The starting design is an antibody Fv that sits against the helices and a neighbouring strand of a type II toxin-antitoxin system RelE/ParE family toxin from a Verrucomicrobiota bacterium. All structures and binding effects here are computed, not measured.

Target: MGLEIRLTKRAEEDLNEIFNYVAQDNPDAAERFAQRLLKRTEILRTFPNAGRTFRKRERIRRLVEGPILILYTVHLQARQVEIRRFWHGARGTPKGDDI

Starting design: VH: QVQLVQSGAEVKKPGSSVKVSCKASGGTSDNYIFGWVRQAPGQGLEWVGSVNATYDRINYARKFQGRVTITADKSSNIAYMELTSLRFEDTAVYYCARGSRLNDGSVLSQFIYTMDVWGQGTTVTVSS VL: QSALTQPPSASGSPGQSVTISCTGTYNDVGGKNYISWYQQHAGKVPKLMIFEVNKRPSGVPDRFSGSKSGNTASLTVSGLQAEDEADYYCSSGRLLRTDSVFGGGTKLTVL

Here is the predicted structure of the unmutated complex.
Amino acid sequence: MGLEIRLTKRAEEDLNEIFNYVAQDNPDAAERFAQRLLKRTEILRTFPNAGRTFRKRERIRRLVEGPILILYTVHLQARQVEIRRFWHGARGTPKGDDI
Amino acid sequence: QVQLVQSGAEVKKPGSSVKVSCKASGGTSDNYIFGWVRQAPGQGLEWVGSVNATYDRINYARKFQGRVTITADKSSNIAYMELTSLRFEDTAVYYCARGSRLNDGSVLSQFIYTMDVWGQGTTVTVSS
Amino acid sequence: QSALTQPPSASGSPGQSVTISCTGTYNDVGGKNYISWYQQHAGKVPKLMIFEVNKRPSGVPDRFSGSKSGNTASLTVSGLQAEDEADYYCSSGRLLRTDSVFGGGTKLTVL
């Protein structure tokens, strides 16, 4: 039985912002990219530690999909993986306030 | 047993604006996605836009961007669609529909909705 | 100019089966399972008949069925009855899209 994947409100807003940015030029590509980002998270149901440790103290891990960092935390007692951010790498390294 | 009741028919001149309301009653869902679809006489269904009032997420069909504003008041369960700079070809029946998110176990499905309940439609006629 | 292509008309006799097609891209049809079908009688509001390719809402008779193969979704109406005469629209569920998602519609005539 796999873990539940939940997106924070901030992560949903990030996804919407990424979609709208790409959709200005190519709505079909924006749709495909958004689907790819969401599908990328599915491995975490079975392998929650698949992402590299990003911030050990805060227990934040990351996956990479193209230019996007997928920042998440694992909550084993709740049987959940919480997707906290979809962060574009061109913005530099996310800081504590950004996660 | 959700019901959607829309405001009444409107006759407008070219260049003016129209604002259509859609009140939801009944039901127990806290998923407040309202879709707007229009149908010109003798034509098919055309998506105009939608609002997810929970996240204040609004999407417009590209054809209408710049002329349409869609809002929702979560406290009253009323959604609005305003179309400005009206043209003769905007003559249509404007439907609101409630969107329910799917859940097939995948993350992707949580961002897909279907229009399972439809309002009675509001006829907007643009004539000089 | 719809992203989803339907035949403009279809017909059948009472008791027969009729299949209405809806063809699109991999992004809209082949690569996901979020196809819906809406019925609209003349002068009436649309009604959801099929969602998620092949699921029926409560109250929709089981003679309405859906399927998908490749980039084509299909609505099949078996045991055709006079009241099935209506316009039928397919729709693709899209993430965060800003474009129309309906097919052009098919007028089903019961002979």

Binder residues carry HC (heavy chain) or LC (light chain), and unlabelled residues are the target's. Numbering runs sequentially along each chain. HC V107, HC L108, HC F111 and LC L95 gather around L38. LC L96 and LC R97 rest on F19, while LC K32 and LC R97 pair with acidic E31 and D28, respectively.

Q: The first step makes HC R57V, HC G105I and LC L95I. The arginine grazes N16, the glycine's backbone hydrogen-bonds to R45, and the leucine lies against E31, A34, Q35 and L38. What happens?

A: Predicted affinity falls sharply, and no reliable pose emerges. All three replacements branch near the backbone, which may strain their loops.

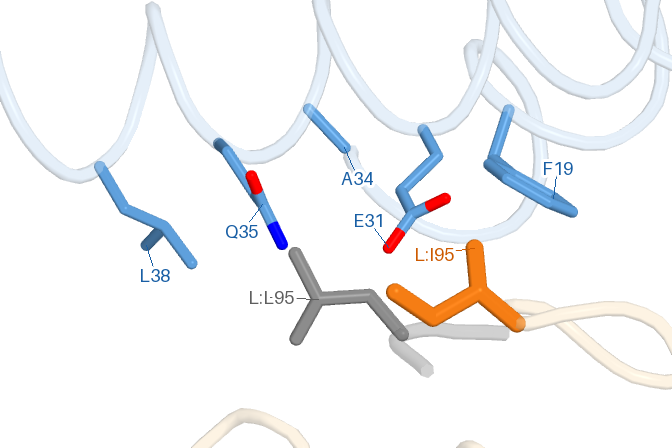
LC L95I near E31, A34, Q35 and L38, with the old side chain gray, the new one orange and target residues blue. Each close-up shows one of several predicted models, with close polar atoms joined by dashes; the text follows the consensus of the predictions, so the two can differ.

Q: HC Y55 touches E12, HC F111 covers L7, E12, L15 and L38, and LC R94 brushes E31. How do HC Y55K, HC F111Y and LC R94N fare?

A: They bring a large predicted loss and an uncertain pose. Burying a tyrosine hydroxyl among leucines may be costly.

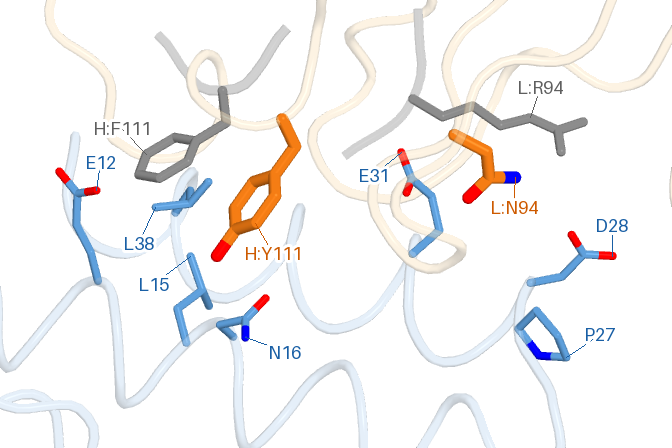
HC F111Y and LC R94N laid onto the earlier pose, near L15, E31 and L38.

Q: What about HC L108G, LC G31Y and LC L96P? The first leucine meets Q35 and L38, the second meets L15 and F19, and the glycine has no lasting contact.

A: The modelled interaction gets much weaker, with no dependable placement. Removing two leucines probably sacrifices hydrophobic packing.

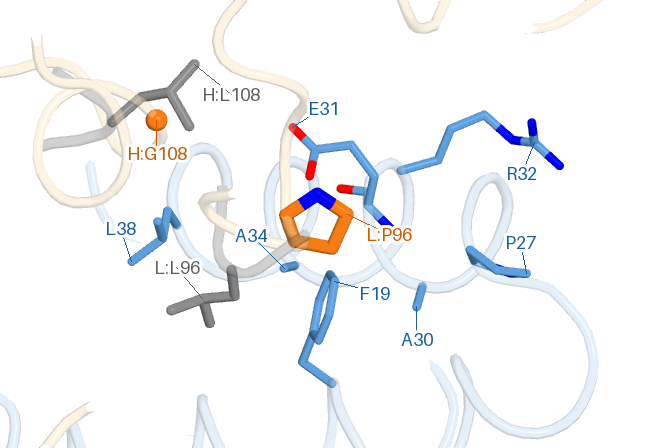
LC L96P and HC L108G laid onto the earlier pose, near F19, A34 and L38.

Q: HC Y55E, HC G105Y and LC L95S replace the tyrosine on E12, the glycine bonded to R45 and the leucine on A34 and L38. What follows?

A: The predicted effect is strongly negative, and the pose is unresolved. Glutamate may repel E12, and serine offers little nonpolar surface.

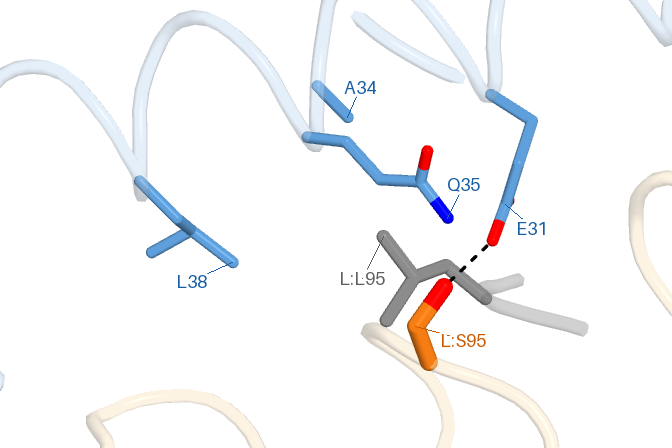
LC L95S beside E31, A34, Q35 and L38.

Q: HC N31 and LC V29 have no steady partners, while LC K32 forms a salt bridge with E31. What do HC N31R, LC V29D and LC K32E do?

A: Predicted affinity rises greatly, and all three mutations enter the running best. HC R31 forms a salt bridge with E12. LC D29 lies against D28 despite their like charges, and its backbone hydrogen-bonds to R32. LC E32 only skims E31 and Q35. HC Y55 leaves E12 and, like HC R57, bonds to N20. Together these contacts probably outweigh the lost bridge.

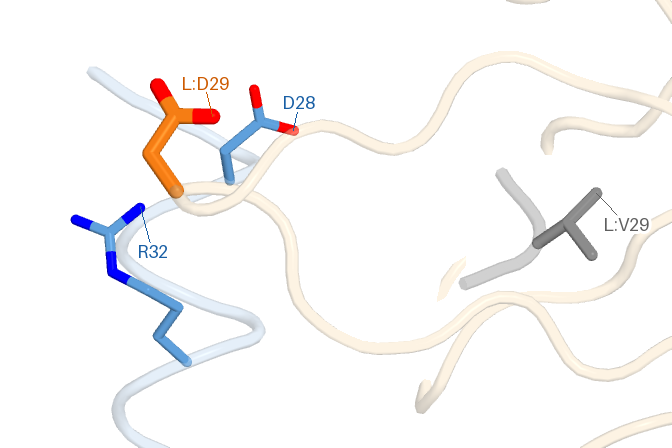
LC V29D near D28 and R32, with the old binder laid onto the new pose.

Q: HC V107 rests on I5 and L38, LC G30 grazes R32, and LC E32 skims E31 and Q35. How do HC V107M, LC G30D and LC E32H compare?

A: Predicted affinity is about unchanged, so the running best stays. Methionine also reaches L7 and E42, aspartate pairs with K39, and histidine finds no partner. Losing the LC D29 bond to R32 may offset the additions.

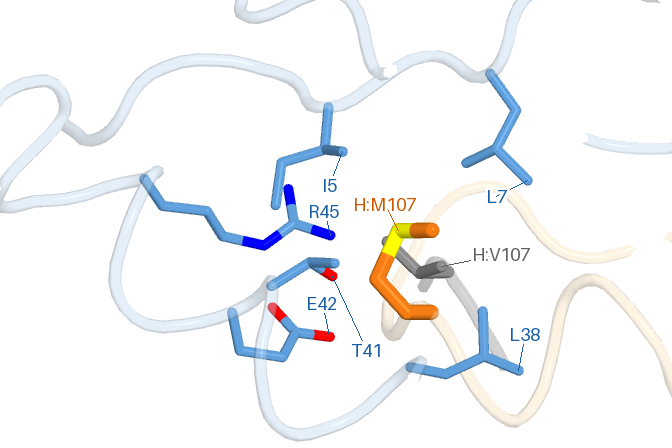
HC V107M among I5, L7, L38 and E42.

Q: HC S106 brushes R45, HC L108 touches Q35, L38 and K39, and LC L95 covers A34, Q35 and L38. What comes of HC S106D, HC L108F and LC L95S?

A: A large predicted loss follows, although aspartate pairs with R45, phenylalanine reaches E42, and serine hydrogen-bonds to E31 and Q35. LC position 95 and HC V107 both lose L38, suggesting that polar contacts cannot replace that packing.

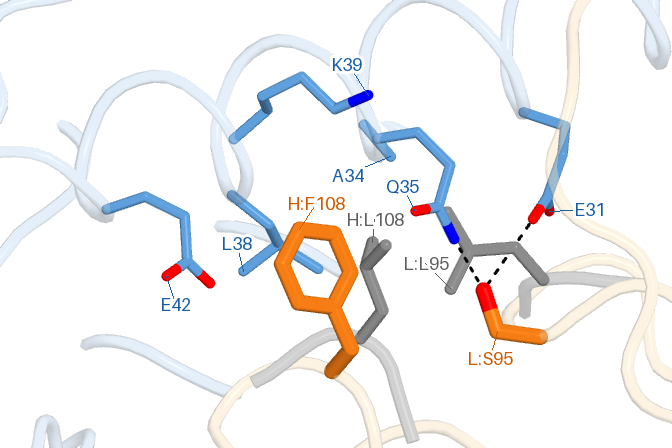
HC L108F and LC L95S near E31, Q35, L38 and E42.

Q: This step combines HC Y32L, HC L108S and HC Q110Y. The tyrosine has no stable contact, the leucine touches Q35, L38 and K39, and the glutamine just reaches I5 and E12. Which way does it go?

A: The modelled interaction gets stronger, and all three mutations join the running best. HC Y110 lies along R6 and L7 and hydrogen-bonds to the L7 backbone. HC S108 only grazes L38, and HC L32 remains unengaged. The new hold on the strand is the likeliest cause, though it is not tested alone.

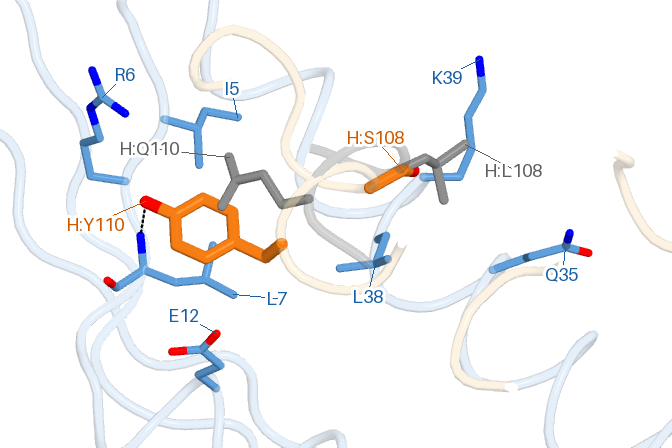
HC Q110Y and HC L108S near R6, L7 and L38.

Q: HC Y55 contacts E13, N16 and N20, HC S106 brushes R45, and LC R97 lies on F19 and P27 while pairing with D28 and E31. What if they become HC Y55N, HC S106A and LC R97I?

A: Predicted affinity falls steeply, leaving no trustworthy pose. Isoleucine cannot form arginine's salt bridges, which plausibly contributes.

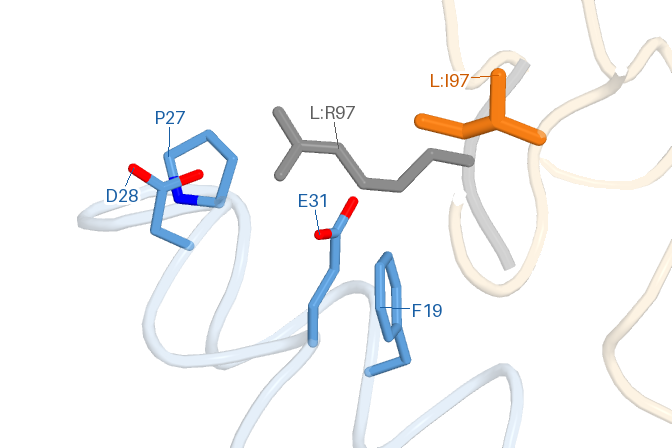
LC R97I beside F19, P27, D28 and E31.

Q: HC V107E, LC G31M and LC L96Y change the valine on I5 and L38, the glycine skimming E31 and Q35, and the leucine on N16 and F19. What is the result?

A: The predicted effect is heavily negative, and the binder cannot be placed reliably. Glutamate likely suits the nonpolar patch poorly, and tyrosine may crowd F19.

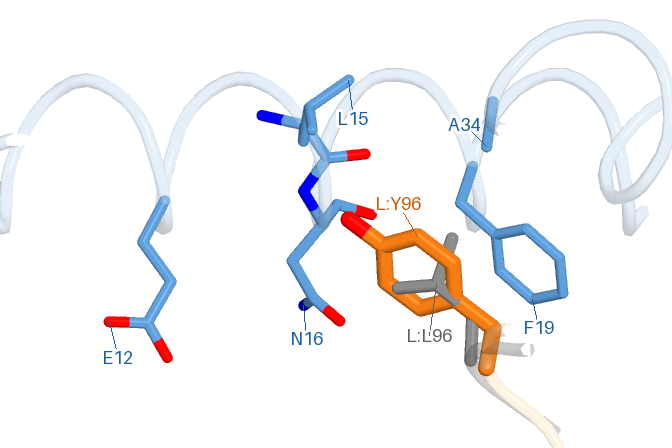
LC L96Y near L15, N16 and F19.

Q: HC R57 bonds to N16 and N20 and touches F19, HC Y110 holds R6 and L7, and LC G30 grazes Q35. How do HC R57K, HC Y110R and LC G30Q perform?

A: The modelled interaction gets far weaker. Lysine keeps only N20, and glutamine has no steady partner. The new arginine bonds to the I5 backbone but sits near positive R45, so repulsion may compound the lost aromatic packing.

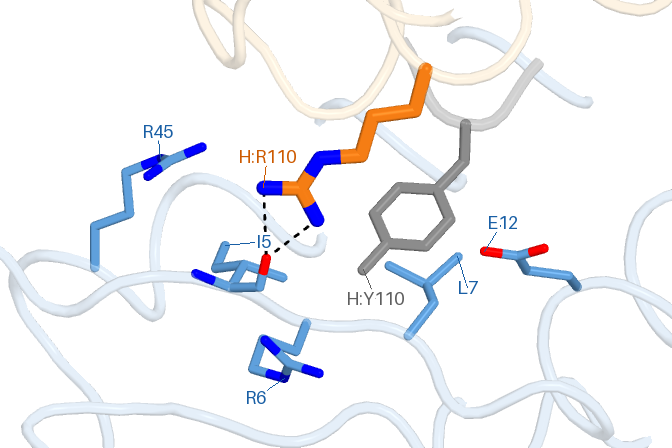
HC Y110R near I5, R6, L7 and R45.

Q: HC S108 brushes L38, HC Y110 lies on R6 and L7, and LC D29 bonds to R32 near D28 and E31. What happens with HC S108E, HC Y110Q and LC D29V?

A: There is a large predicted loss, with no clear pose. The two reversions probably surrender contacts gained earlier, and glutamate may sit poorly beside L38.

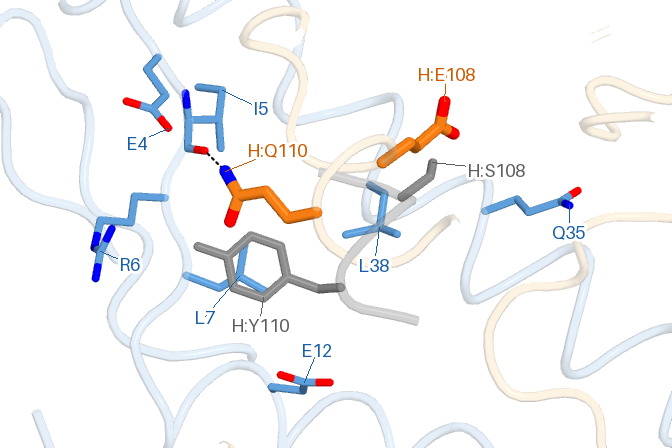
HC Y110Q and HC S108E near R6, L7 and L38.

Q: LC G30S, LC L95R and LC R97K alter the glycine grazing Q35, the leucine on A34, Q35 and L38, and the arginine spanning F19, P27, D28 and E31. What is their effect?

A: Predicted affinity falls a long way, and the pose shifts. Serine still grazes Q35, LC R95 hardly reaches L38, and lysine retains only the E31 bridge. Lost packing on both helices is the likely reason.

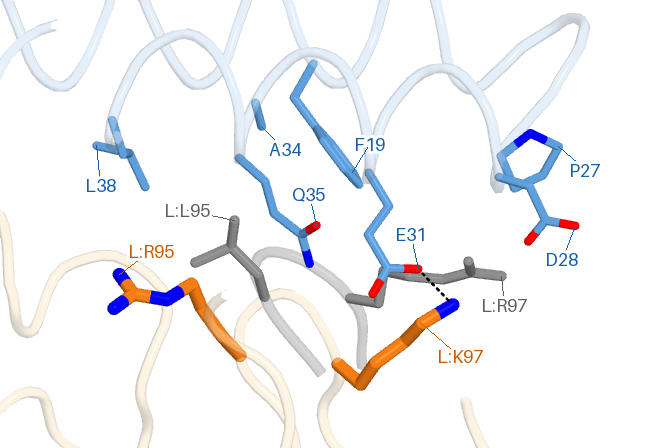
LC R97K and LC L95R near F19, D28, E31 and L38.

Q: HC Y55 meets E13, N16 and N20, HC V107 meets I5 and L38, and LC L95 meets A34, Q35 and L38. Where do HC Y55F, HC V107P and LC L95Q lead?

A: They lead to a large predicted loss. Phenylalanine keeps only N16, proline trades L38 for E42 and R45, and glutamine loses A34. HC D30 also loses its salt bridge with K9. Thinner hydrophobic cover may be partly responsible.

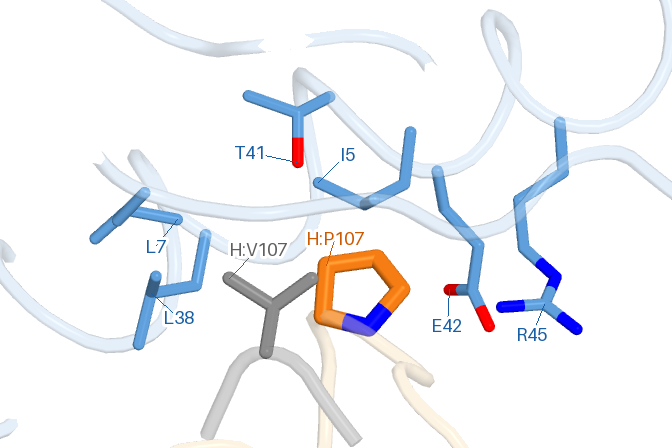
HC V107P among I5, L38, E42 and R45.

Q: How does the design respond to HC Y55R, HC Y110G and LC G30P? The first tyrosine contacts E13, N16 and N20, the second contacts R6 and L7, and the glycine skims Q35.

A: The modelled interaction gets much weaker. Proline gains contacts with D28, E31, R32 and Q35, but arginine holds only N16 and HC G110 loses the strand. Giving up both tyrosines probably outweighs the additions.

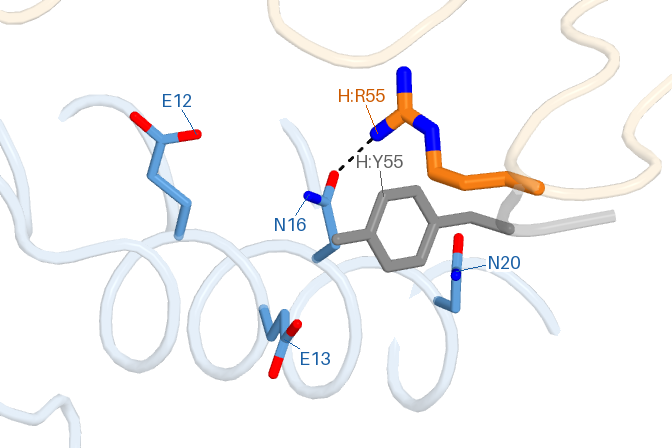
HC Y55R near E12, E13, N16 and N20.

The overall best carries HC N31R, HC Y32L, HC L108S, HC Q110Y, LC V29D and LC K32E, for a large predicted gain over the start.

Final design: VH: QVQLVQSGAEVKKPGSSVKVSCKASGGTSDRLIFGWVRQAPGQGLEWVGSVNATYDRINYARKFQGRVTITADKSSNIAYMELTSLRFEDTAVYYCARGSRLNDGSVSSYFIYTMDVWGQGTTVTVSS VL: QSALTQPPSASGSPGQSVTISCTGTYNDDGGENYISWYQQHAGKVPKLMIFEVNKRPSGVPDRFSGSKSGNTASLTVSGLQAEDEADYYCSSGRLLRTDSVFGGGTKLTVL

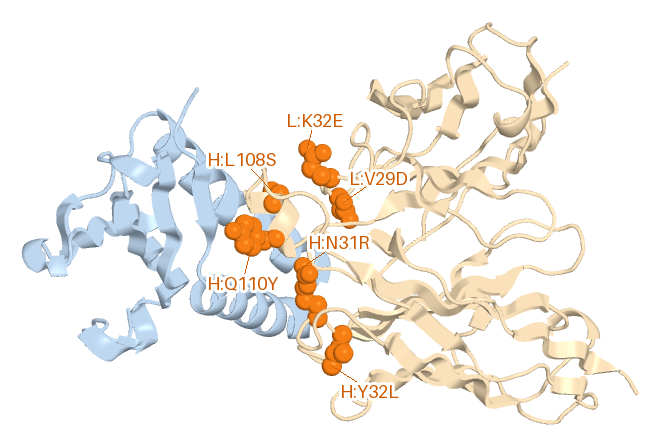
The final complex, with the target pale blue, the binder pale orange and mutated side chains as orange spheres.

Because the mutations come in groups, each position's preference is an inference. The predictions favor nonpolar side chains around L38: valine or perhaps methionine at HC 107, phenylalanine at HC 111 and leucine at LC 95. They also favor tyrosine at HC 110 against the strand, leucine at LC 96 on F19, and arginines at LC 94 and LC 97 facing the acidic D28 and E31 patch. HC Y55 and HC R57 supply packing and hydrogen bonds around N16 and N20, while aspartates at HC 30 and LC 29 engage K9 and R32. The predictions argue against putting polar residues or proline at the main hydrophobic positions, replacing the contacting tyrosines and arginines, or trading packing for extra polar bonds.